The antibody Fv in these designs covered an acidic helical stretch, a neighbouring strand and several loops on its target, a bacterial protein containing a HicB-like antitoxin domain. All structures and binding effects described here were computed, not measured.

The target: MRYPIVVHKDSDSDYGVTVPDIPGCFSAGDTLDTAIENAIEAIECHVEGLLIDGEDIPQPGFAEVHHQNPDFEGGTWAIASVDLSKLSGKAKRINITVPERLLTKIDAKATELGENRSNFLVTAAMEYMSKSV

The starting Fv: VH: EVQLQESGPSLVKPSQTLSLTCSVTGDLNFRIYLSWIRKFPGNKLEYMGYISSKGGTYYHPSLKSRISITRDTSKNQYYLQLNSVTTEDTATYYCARNTLYYWGQGTSVTVSS VL: DIVLTQSPATLSVTPGDSVSLSCRASQSIYNYLHWYQQKSHESPRLLIKYASERMSGIPSRFSGSGSGTDFTLSINSVETEDFGMYFCQQLKQINFTFGGGTKLEIK

Folding the sequences together gives this model.
Amino acid sequence: MRYPIVVHKDSDSDYGVTVPDIPGCFSAGDTLDTAIENAIEAIECHVEGLLIDGEDIPQPGFAEVHHQNPDFEGGTWAIASVDLSKLSGKAKRINITVPERLLTKIDAKATELGENRSNFLVTAAMEYMSKSV
Amino acid sequence: EVQLQESGPSLVKPSQTLSLTCSVTGDLNFRIYLSWIRKFPGNKLEYMGYISSKGGTYYHPSLKSRISITRDTSKNQYYLQLNSVTTEDTATYYCARNTLYYWGQGTSVTVSS
Amino acid sequence: DIVLTQSPATLSVTPGDSVSLSCRASQSIYNYLHWYQQKSHESPRLLIKYASERMSGIPSRFSGSGSGTDFTLSINSVETEDFGMYFCQQLKQINFTFGGGTKLEIK
Repeated sequence: MRYPIVVHKDSDSDYGVTVPDIPGCFSAGDTLDTAIENAIEAIECHVEGLLIDGEDIPQPGFAEVHHQNPDFEGGTWAIASVDLSKLSGKAKRINITVPERLLTKIDAKATELGENRSNFLVTAAMEYMSKSV
Repeated sequence: EVQLQESGPSLVKPSQTLSLTCSVTGDLNFRIYLSWIRKFPGNKLEYMGYISSKGGTYYHPSLKSRISITRDTSKNQYYLQLNSVTTEDTATYYCARNTLYYWGQGTSVTVSS
Repeated sequence: DIVLTQSPATLSVTPGDSVSLSCRASQSIYNYLHWYQQKSHESPRLLIKYASERMSGIPSRFSGSGSGTDFTLSINSVETEDFGMYFCQQLKQINFTFGGGTKLEIK
């Protein structure tokens, strides 16, 4: 899943990061690069906590929508790519049956997005579940 | 289940350092952002800051010169240090995880001569 | 800092009454507001997240509403276990702030 993030520098501290689609999820870092890396980790921690608590996962919005929000003015924008298949470290290996032609399309799309099959499928399932409120 | 328990001294003298521990127990299959919050007499709550799962910290600007939040990942313990305390630091101190969804029981601290 | 003003400070009711608790923000916080309950000698308990989303296990008599600056926690038919303190908290800014609380007590 891809969450837009906005990075800003406090005049007397490290870089701060806001995740517009996950209210209350913040991070910081010494440099721009570490601030972005720490934001990915913060999102993963938040999502893992929500999953363990049985709560819904916030769906990422579009960065261009958030760019219009004046609260984020002057920040540096990035995209935090989160691999949901690697959350917690208690991943279960499962077997599923998928029609061969559909699996080919799945793998091609996952590759186009720079994802592995597992992350693509987990992300798609999470997105589908969020629609069914 | 993940449970949080604060511990430390109930009485601290002015100008000393307040040191508290938050112990995390239960199902630890996930990473934790650990926050500290305090509740003053009269029910005012103040957010103090957090430590991330990678050790990065955020401190409330009003406390930034006196506060330190640290951790020992091998013990699943998180620590609050507040330097140069005054009677205005008398409060109940809580730890909370991940966007404050779950809080510990709290530990009462009095700063008095 | 974003100031949250809760009213009333105390609300005295009889079990079975329906009540509304107010939280007002000094600026728009969209729906980035949590409601907590704290009973004597207990930790705060998250009731409502993001202004209106009830946490798992919270009775349906609790509901939240509002957006922007004005927020309401409603309790339909108060039960004896509902007496205690209620706080709101904003999530718009990293320096989270809380309301002063409303004490719900038996009349």

Antibody residues carry H: or L: for the heavy or light chain and are numbered sequentially along each, rather than by an antibody scheme. Residues without a prefix belong to the target.

## Design 1: H:31

The first mutation was R to I at position H:31, in CDR-H1. The arginine had packed against E44 and C45, formed salt bridges with E44 and E48, and hydrogen-bonded to E48 through its backbone.

This was predicted to be strongly deleterious, and the starting Fv was kept. The variant could not be placed reliably on the target, probably because a branched, uncharged side chain offers nothing to the two glutamates.

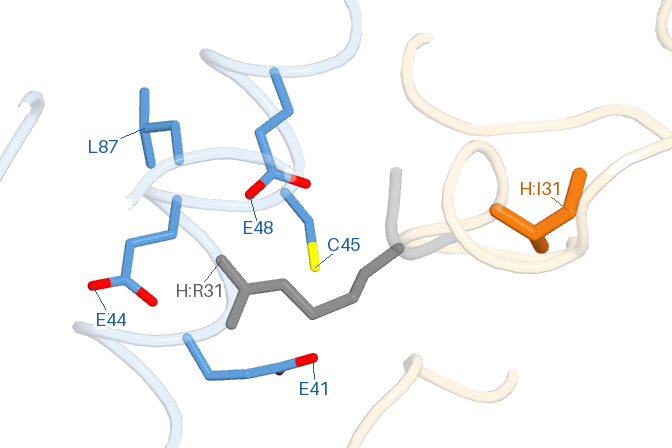
R to I at H:31, overlaid on the earlier pose near E44, C45 and E48, with the old side chain gray, the new one orange and target residues blue. Here and below, any dashes link polar atoms that lie close in one sampled model; the text counts only contacts that most of the models share.

## Design 2: H:98 and H:102

CDR-H3 received N to L at position H:98 and Y to H at position H:102. The asparagine had hydrogen-bonded to the backbone of C45, and the tyrosine had rested against D53.

The pair was predicted to be neutral and was set aside. Leucine only grazed H46, while histidine kept the D53 contact and added a hydrogen bond. Losses and gains may have cancelled.

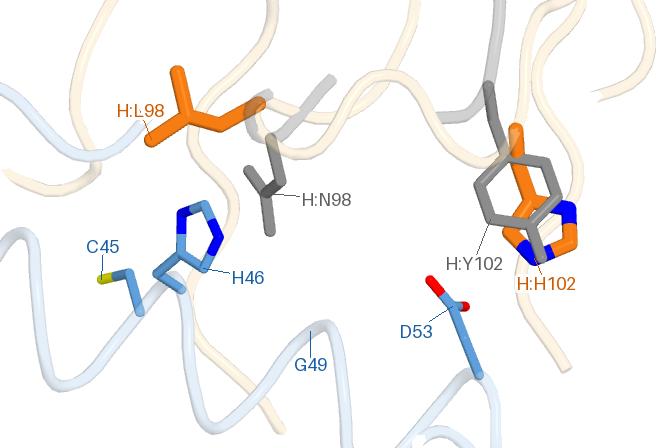
N to L at H:98 and Y to H at H:102, with C45, H46, G49 and D53.

## Design 3: H:30 and H:52

Next came F to Y at position H:30 and S to L at position H:52, in CDR-H2. The phenylalanine had lain against E48, G49 and I52, whereas the serine hardly reached E41.

Predicted to be beneficial, this became the best design so far. H:Y30 held no stable contact, but H:L52 packed against N38, E41 and A42. Elsewhere, H:Y33 and H:Y50 gained hydrogen bonds to the strand backbone and H:K64 paired with D14, while a few helix contacts disappeared. Leucine filling space beside the helix was a plausible cause, though the mutations were not separated.

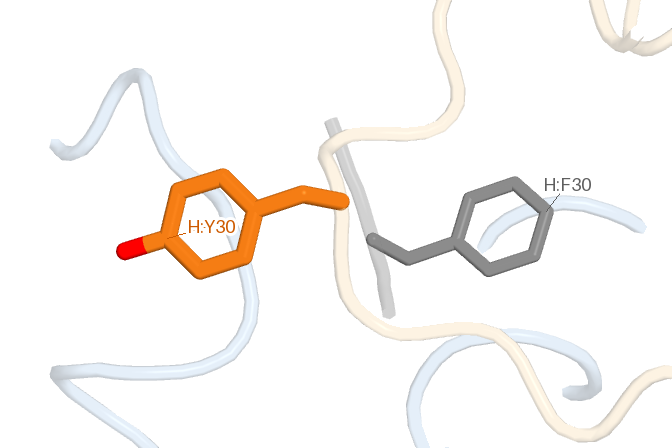
F to Y at H:30, with the old binder overlaid on the new pose and no target residue close enough to draw.

## Design 4: H:32, L:30 and L:32

This design combined I to K at position H:32 with Y to D at positions L:30 and L:32, in CDR-L1. The isoleucine had brushed C45, L:Y30 had packed and hydrogen-bonded with D71, and L:Y32 had leaned on P23.

The combination was predicted to be deleterious and was dropped. The lysine found no lasting partner, L:D30 sat near the like-charged D71, and L:D32 scarcely reached P23. Repulsion and lost aromatic packing could both have contributed.

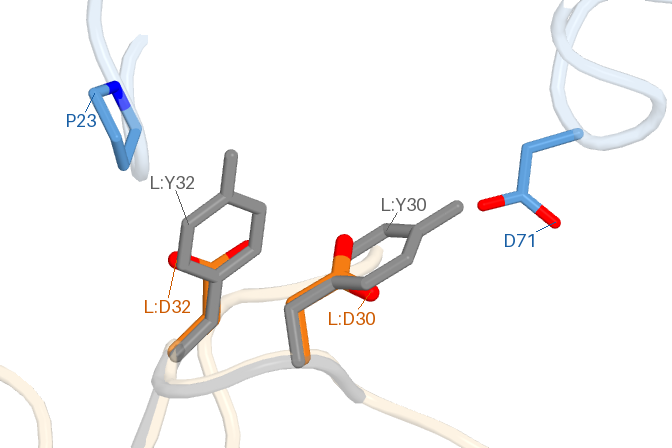
Y to D at L:30 and L:32 near P23 and D71, with the old binder overlaid on the new pose.

## Design 5: H:101

A single CDR-H3 mutation followed, Y to R at position H:101. The tyrosine had packed against the target's L50.

The change was predicted to be beneficial and joined the best design so far. Arginine lay against D53 and formed salt bridges with both D53 and E55, while H:R97 gave up its own bridge to D53. A long cation able to reach two carboxylates apparently suited this spot better than an aromatic ring.

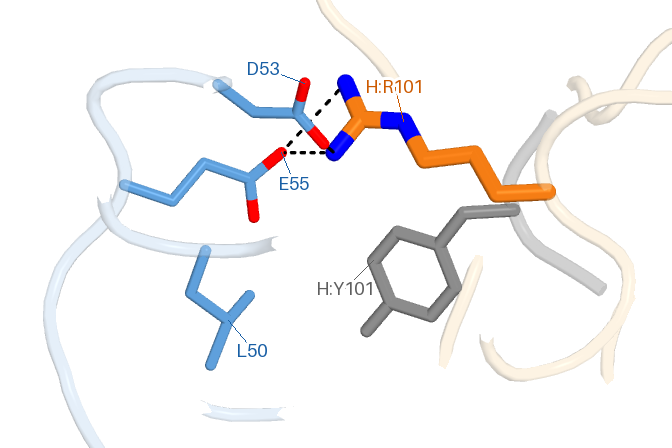
Y to R at H:101, with the target's L50, D53 and E55.

## Design 6: H:31, H:54 and L:94

The mutations were R to K at position H:31, K to R at position H:54 and I to Q at position L:94, in CDR-L3. H:R31 now reached K86 and L87 as well as its helix partners. H:K54 had contacted E41, and L:I94 had touched F26.

Together they were predicted to be neutral, and none was retained. H:K31 lost K86, L87 and the E48 salt bridge but still paired with E44, suggesting that positive charge mattered more than arginine's shape. The other two kept their predecessors' contacts.

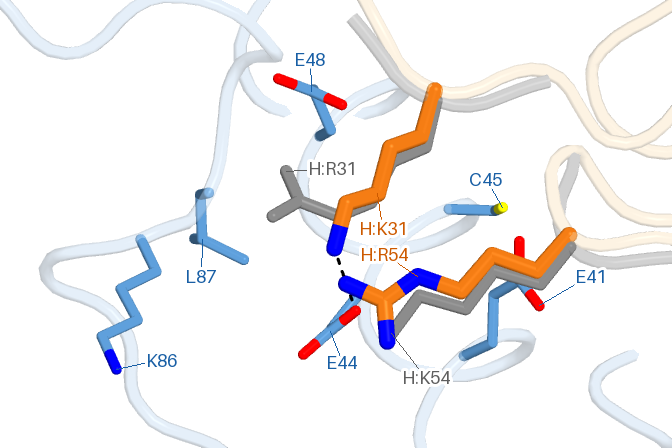
R to K at H:31 and K to R at H:54, with E41, E44, E48, K86 and L87.

## Design 7: L:91

In CDR-L3, L to F at position L:91 replaced a leucine that sat against P23 and G24.

The predicted effect was neutral, so leucine stayed. Phenylalanine covered the same two residues, and two hydrogen bonds to the target's backbone were lost elsewhere. The larger ring seemed to find nothing extra to grip.

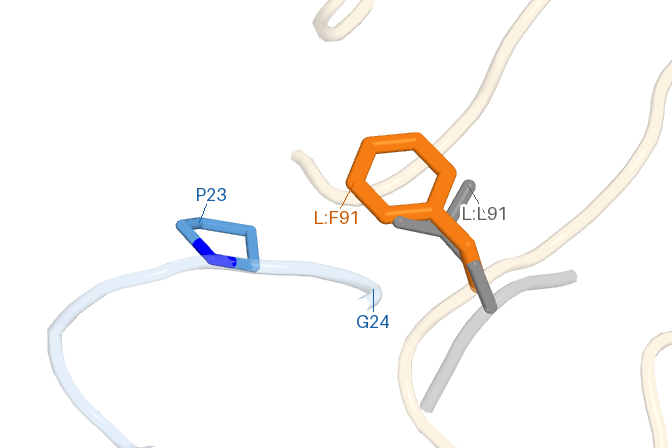
L to F at L:91, beside P23 and G24.

## Design 8: H:57

T to M at position H:57 altered a CDR-H2 residue that only skimmed A28.

This was predicted to be neutral and was not kept. Methionine made equally little contact, as might be expected at the rim of an interface.

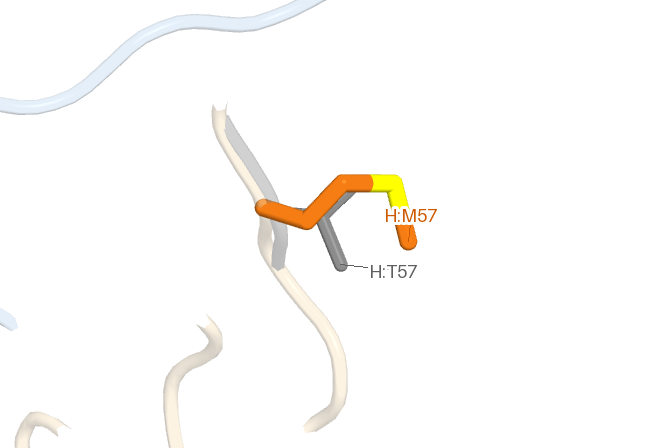
T to M at H:57, with no target residue near enough to be drawn.

## Design 9: H:101 and L:92

R to N at position H:101 was paired with K to Y at position L:92. The arginine had formed salt bridges with D53 and E55, and the lysine with D71.

The result was predicted to be deleterious, and both original residues stayed. Asparagine hydrogen-bonded to D53, and tyrosine packed and hydrogen-bonded with D71. Uncharged partners were probably poor substitutes for the salt bridges, although the cost could not be divided between the sites.

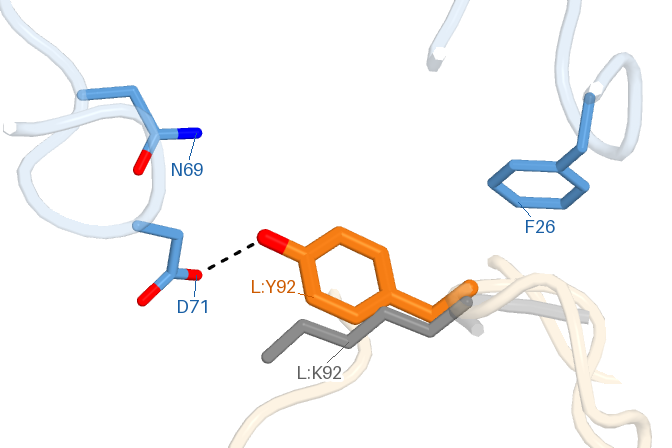
K to Y at L:92, with F26, N69 and D71.

## Design 10: H:31 and L:94

R to K at position H:31 and I to Q at position L:94 returned, with H:54 untouched. The arginine had bridged E44 and E48, and the isoleucine had rested on F26.

The two were predicted to be neutral and were left behind. Lysine again held E44, consistent with one salt bridge being enough. Glutamine kept F26 and added a hydrogen bond to the S27 backbone.

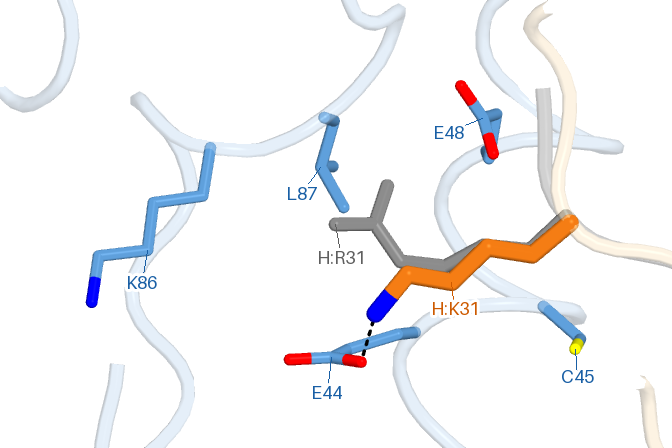
R to K at H:31, with E44, C45, E48, K86 and L87.

## Design 11: H:50 and H:52

CDR-H2 took Y to L at position H:50 and L to S at position H:52. The tyrosine had hydrogen-bonded to the backbone of F26 and A28, and the leucine had packed against N38, E41 and A42.

This pair was predicted to be strongly deleterious and was discarded. H:L50 made no consistent contact, and H:S52 barely reached E41. The loop had loosened its hold on both strand and helix, which likely explained the drop.

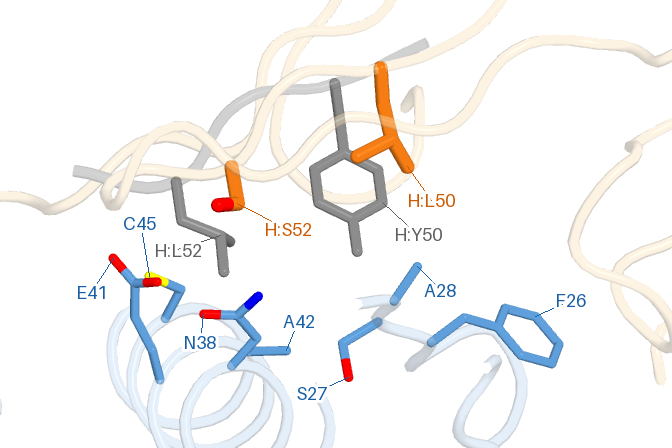
Y to L at H:50 and L to S at H:52, with F26, A28, N38, E41 and A42.

## Design 12: H:50 and H:102

Y to L at position H:50 came back, now with Y to H at position H:102. The first tyrosine had bonded to the strand backbone, and the second had packed and hydrogen-bonded with D53.

Here the mutations were predicted to be neutral, leaving the best design so far unchanged. H:L50 again lacked a steady partner, while histidine preserved both D53 interactions. Since losing H:Y50 was tolerated here, the loss of H:L52 probably drove much of the decline in design 11.

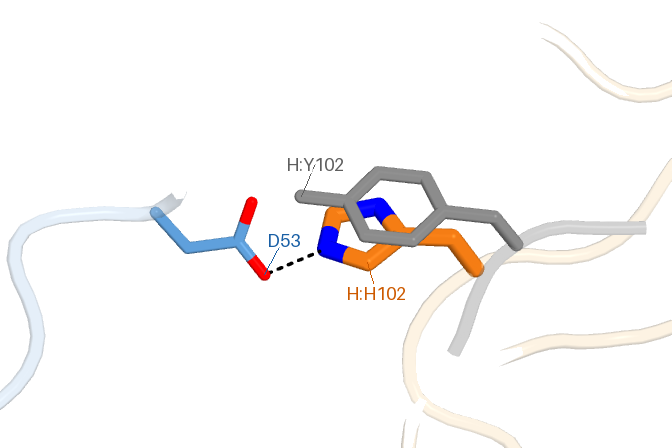
Y to H at H:102, next to D53.

## Design 13: H:58 and L:94

Y to D at position H:58 accompanied I to M at position L:94. The old residues had packed against A28 and F26, respectively.

The outcome was predicted to be neutral, and neither mutation was adopted. Both replacements kept those contacts. The aspartate was perhaps tolerated because it faced an uncharged residue.

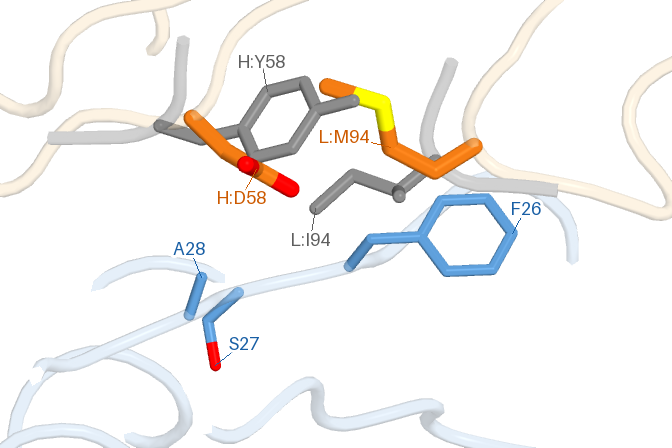
Y to D at H:58 and I to M at L:94, along F26, S27 and A28.

## Design 14: H:33, H:53 and L:94

This design brought Y to L at position H:33, S to R at position H:53 and I to Q at position L:94. The tyrosine had packed against A42 and C45 and hydrogen-bonded to the F26 backbone. The serine's backbone had bonded to E41, and the isoleucine had touched F26.

The trio was predicted to be beneficial and became the best design so far. H:L33 touched only C45, H:R53 kept the backbone bond, and L:Q94 contacted F26 and the S27 backbone. These contacts did not readily explain the gain. Glutamine had appeared in two neutral designs, hinting at the heavy-chain mutations, perhaps through added positive charge near the acidic helix.

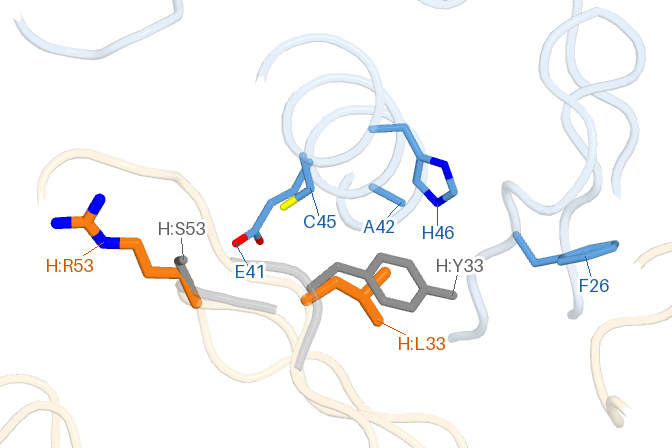
Y to L at H:33 and S to R at H:53, with F26, E41, A42 and C45.

## Design 15: H:30

Y to M at position H:30 replaced a tyrosine that by now rested against I52.

The swap was predicted to be neutral, and tyrosine remained. Methionine also packed on I52, suggesting that this contact did not require a ring.

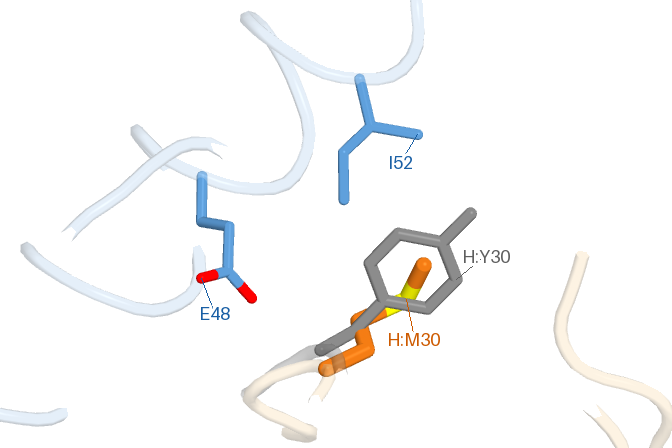
Y to M at H:30, near E48 and I52.

## What the predictions favored

Design 14 was the best overall, with a confidently modelled interface and far better predicted binding than the start. It had gained H:Y30, H:L33, H:L52, H:R53, H:R101 and L:Q94.

Its sequence: VH: EVQLQESGPSLVKPSQTLSLTCSVTGDLNYRILLSWIRKFPGNKLEYMGYILRKGGTYYHPSLKSRISITRDTSKNQYYLQLNSVTTEDTATYYCARNTLRYWGQGTSVTVSS VL: DIVLTQSPATLSVTPGDSVSLSCRASQSIYNYLHWYQQKSHESPRLLIKYASERMSGIPSRFSGSGSGTDFTLSINSVETEDFGMYFCQQLKQQNFTFGGGTKLEIK

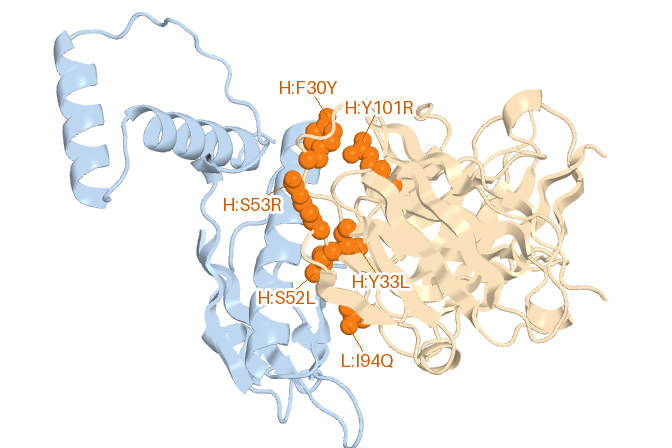
The final complex, with the target pale blue, the binder pale orange and side chains that differ from the start as orange spheres.

The predictions favored positive side chains facing the target's carboxylates: arginine or lysine at H:31 by E44 and E48, arginine at H:101 by D53 and E55, and possibly lysine at L:92 by D71. They also favored leucine at H:52 against N38, E41 and A42, and probably tyrosines at L:30 and L:32 by D71 and P23. Positions H:30, H:57, H:58, H:102, L:91 and L:94 appeared tolerant of the alternatives tried.

The clearest thing to avoid was isoleucine in place of the positive charge at H:31. Shrinking H:52 to serine, putting aspartates in CDR-L1 and removing the charges at H:101 and L:92 were also disfavored, though each was tested only alongside other mutations.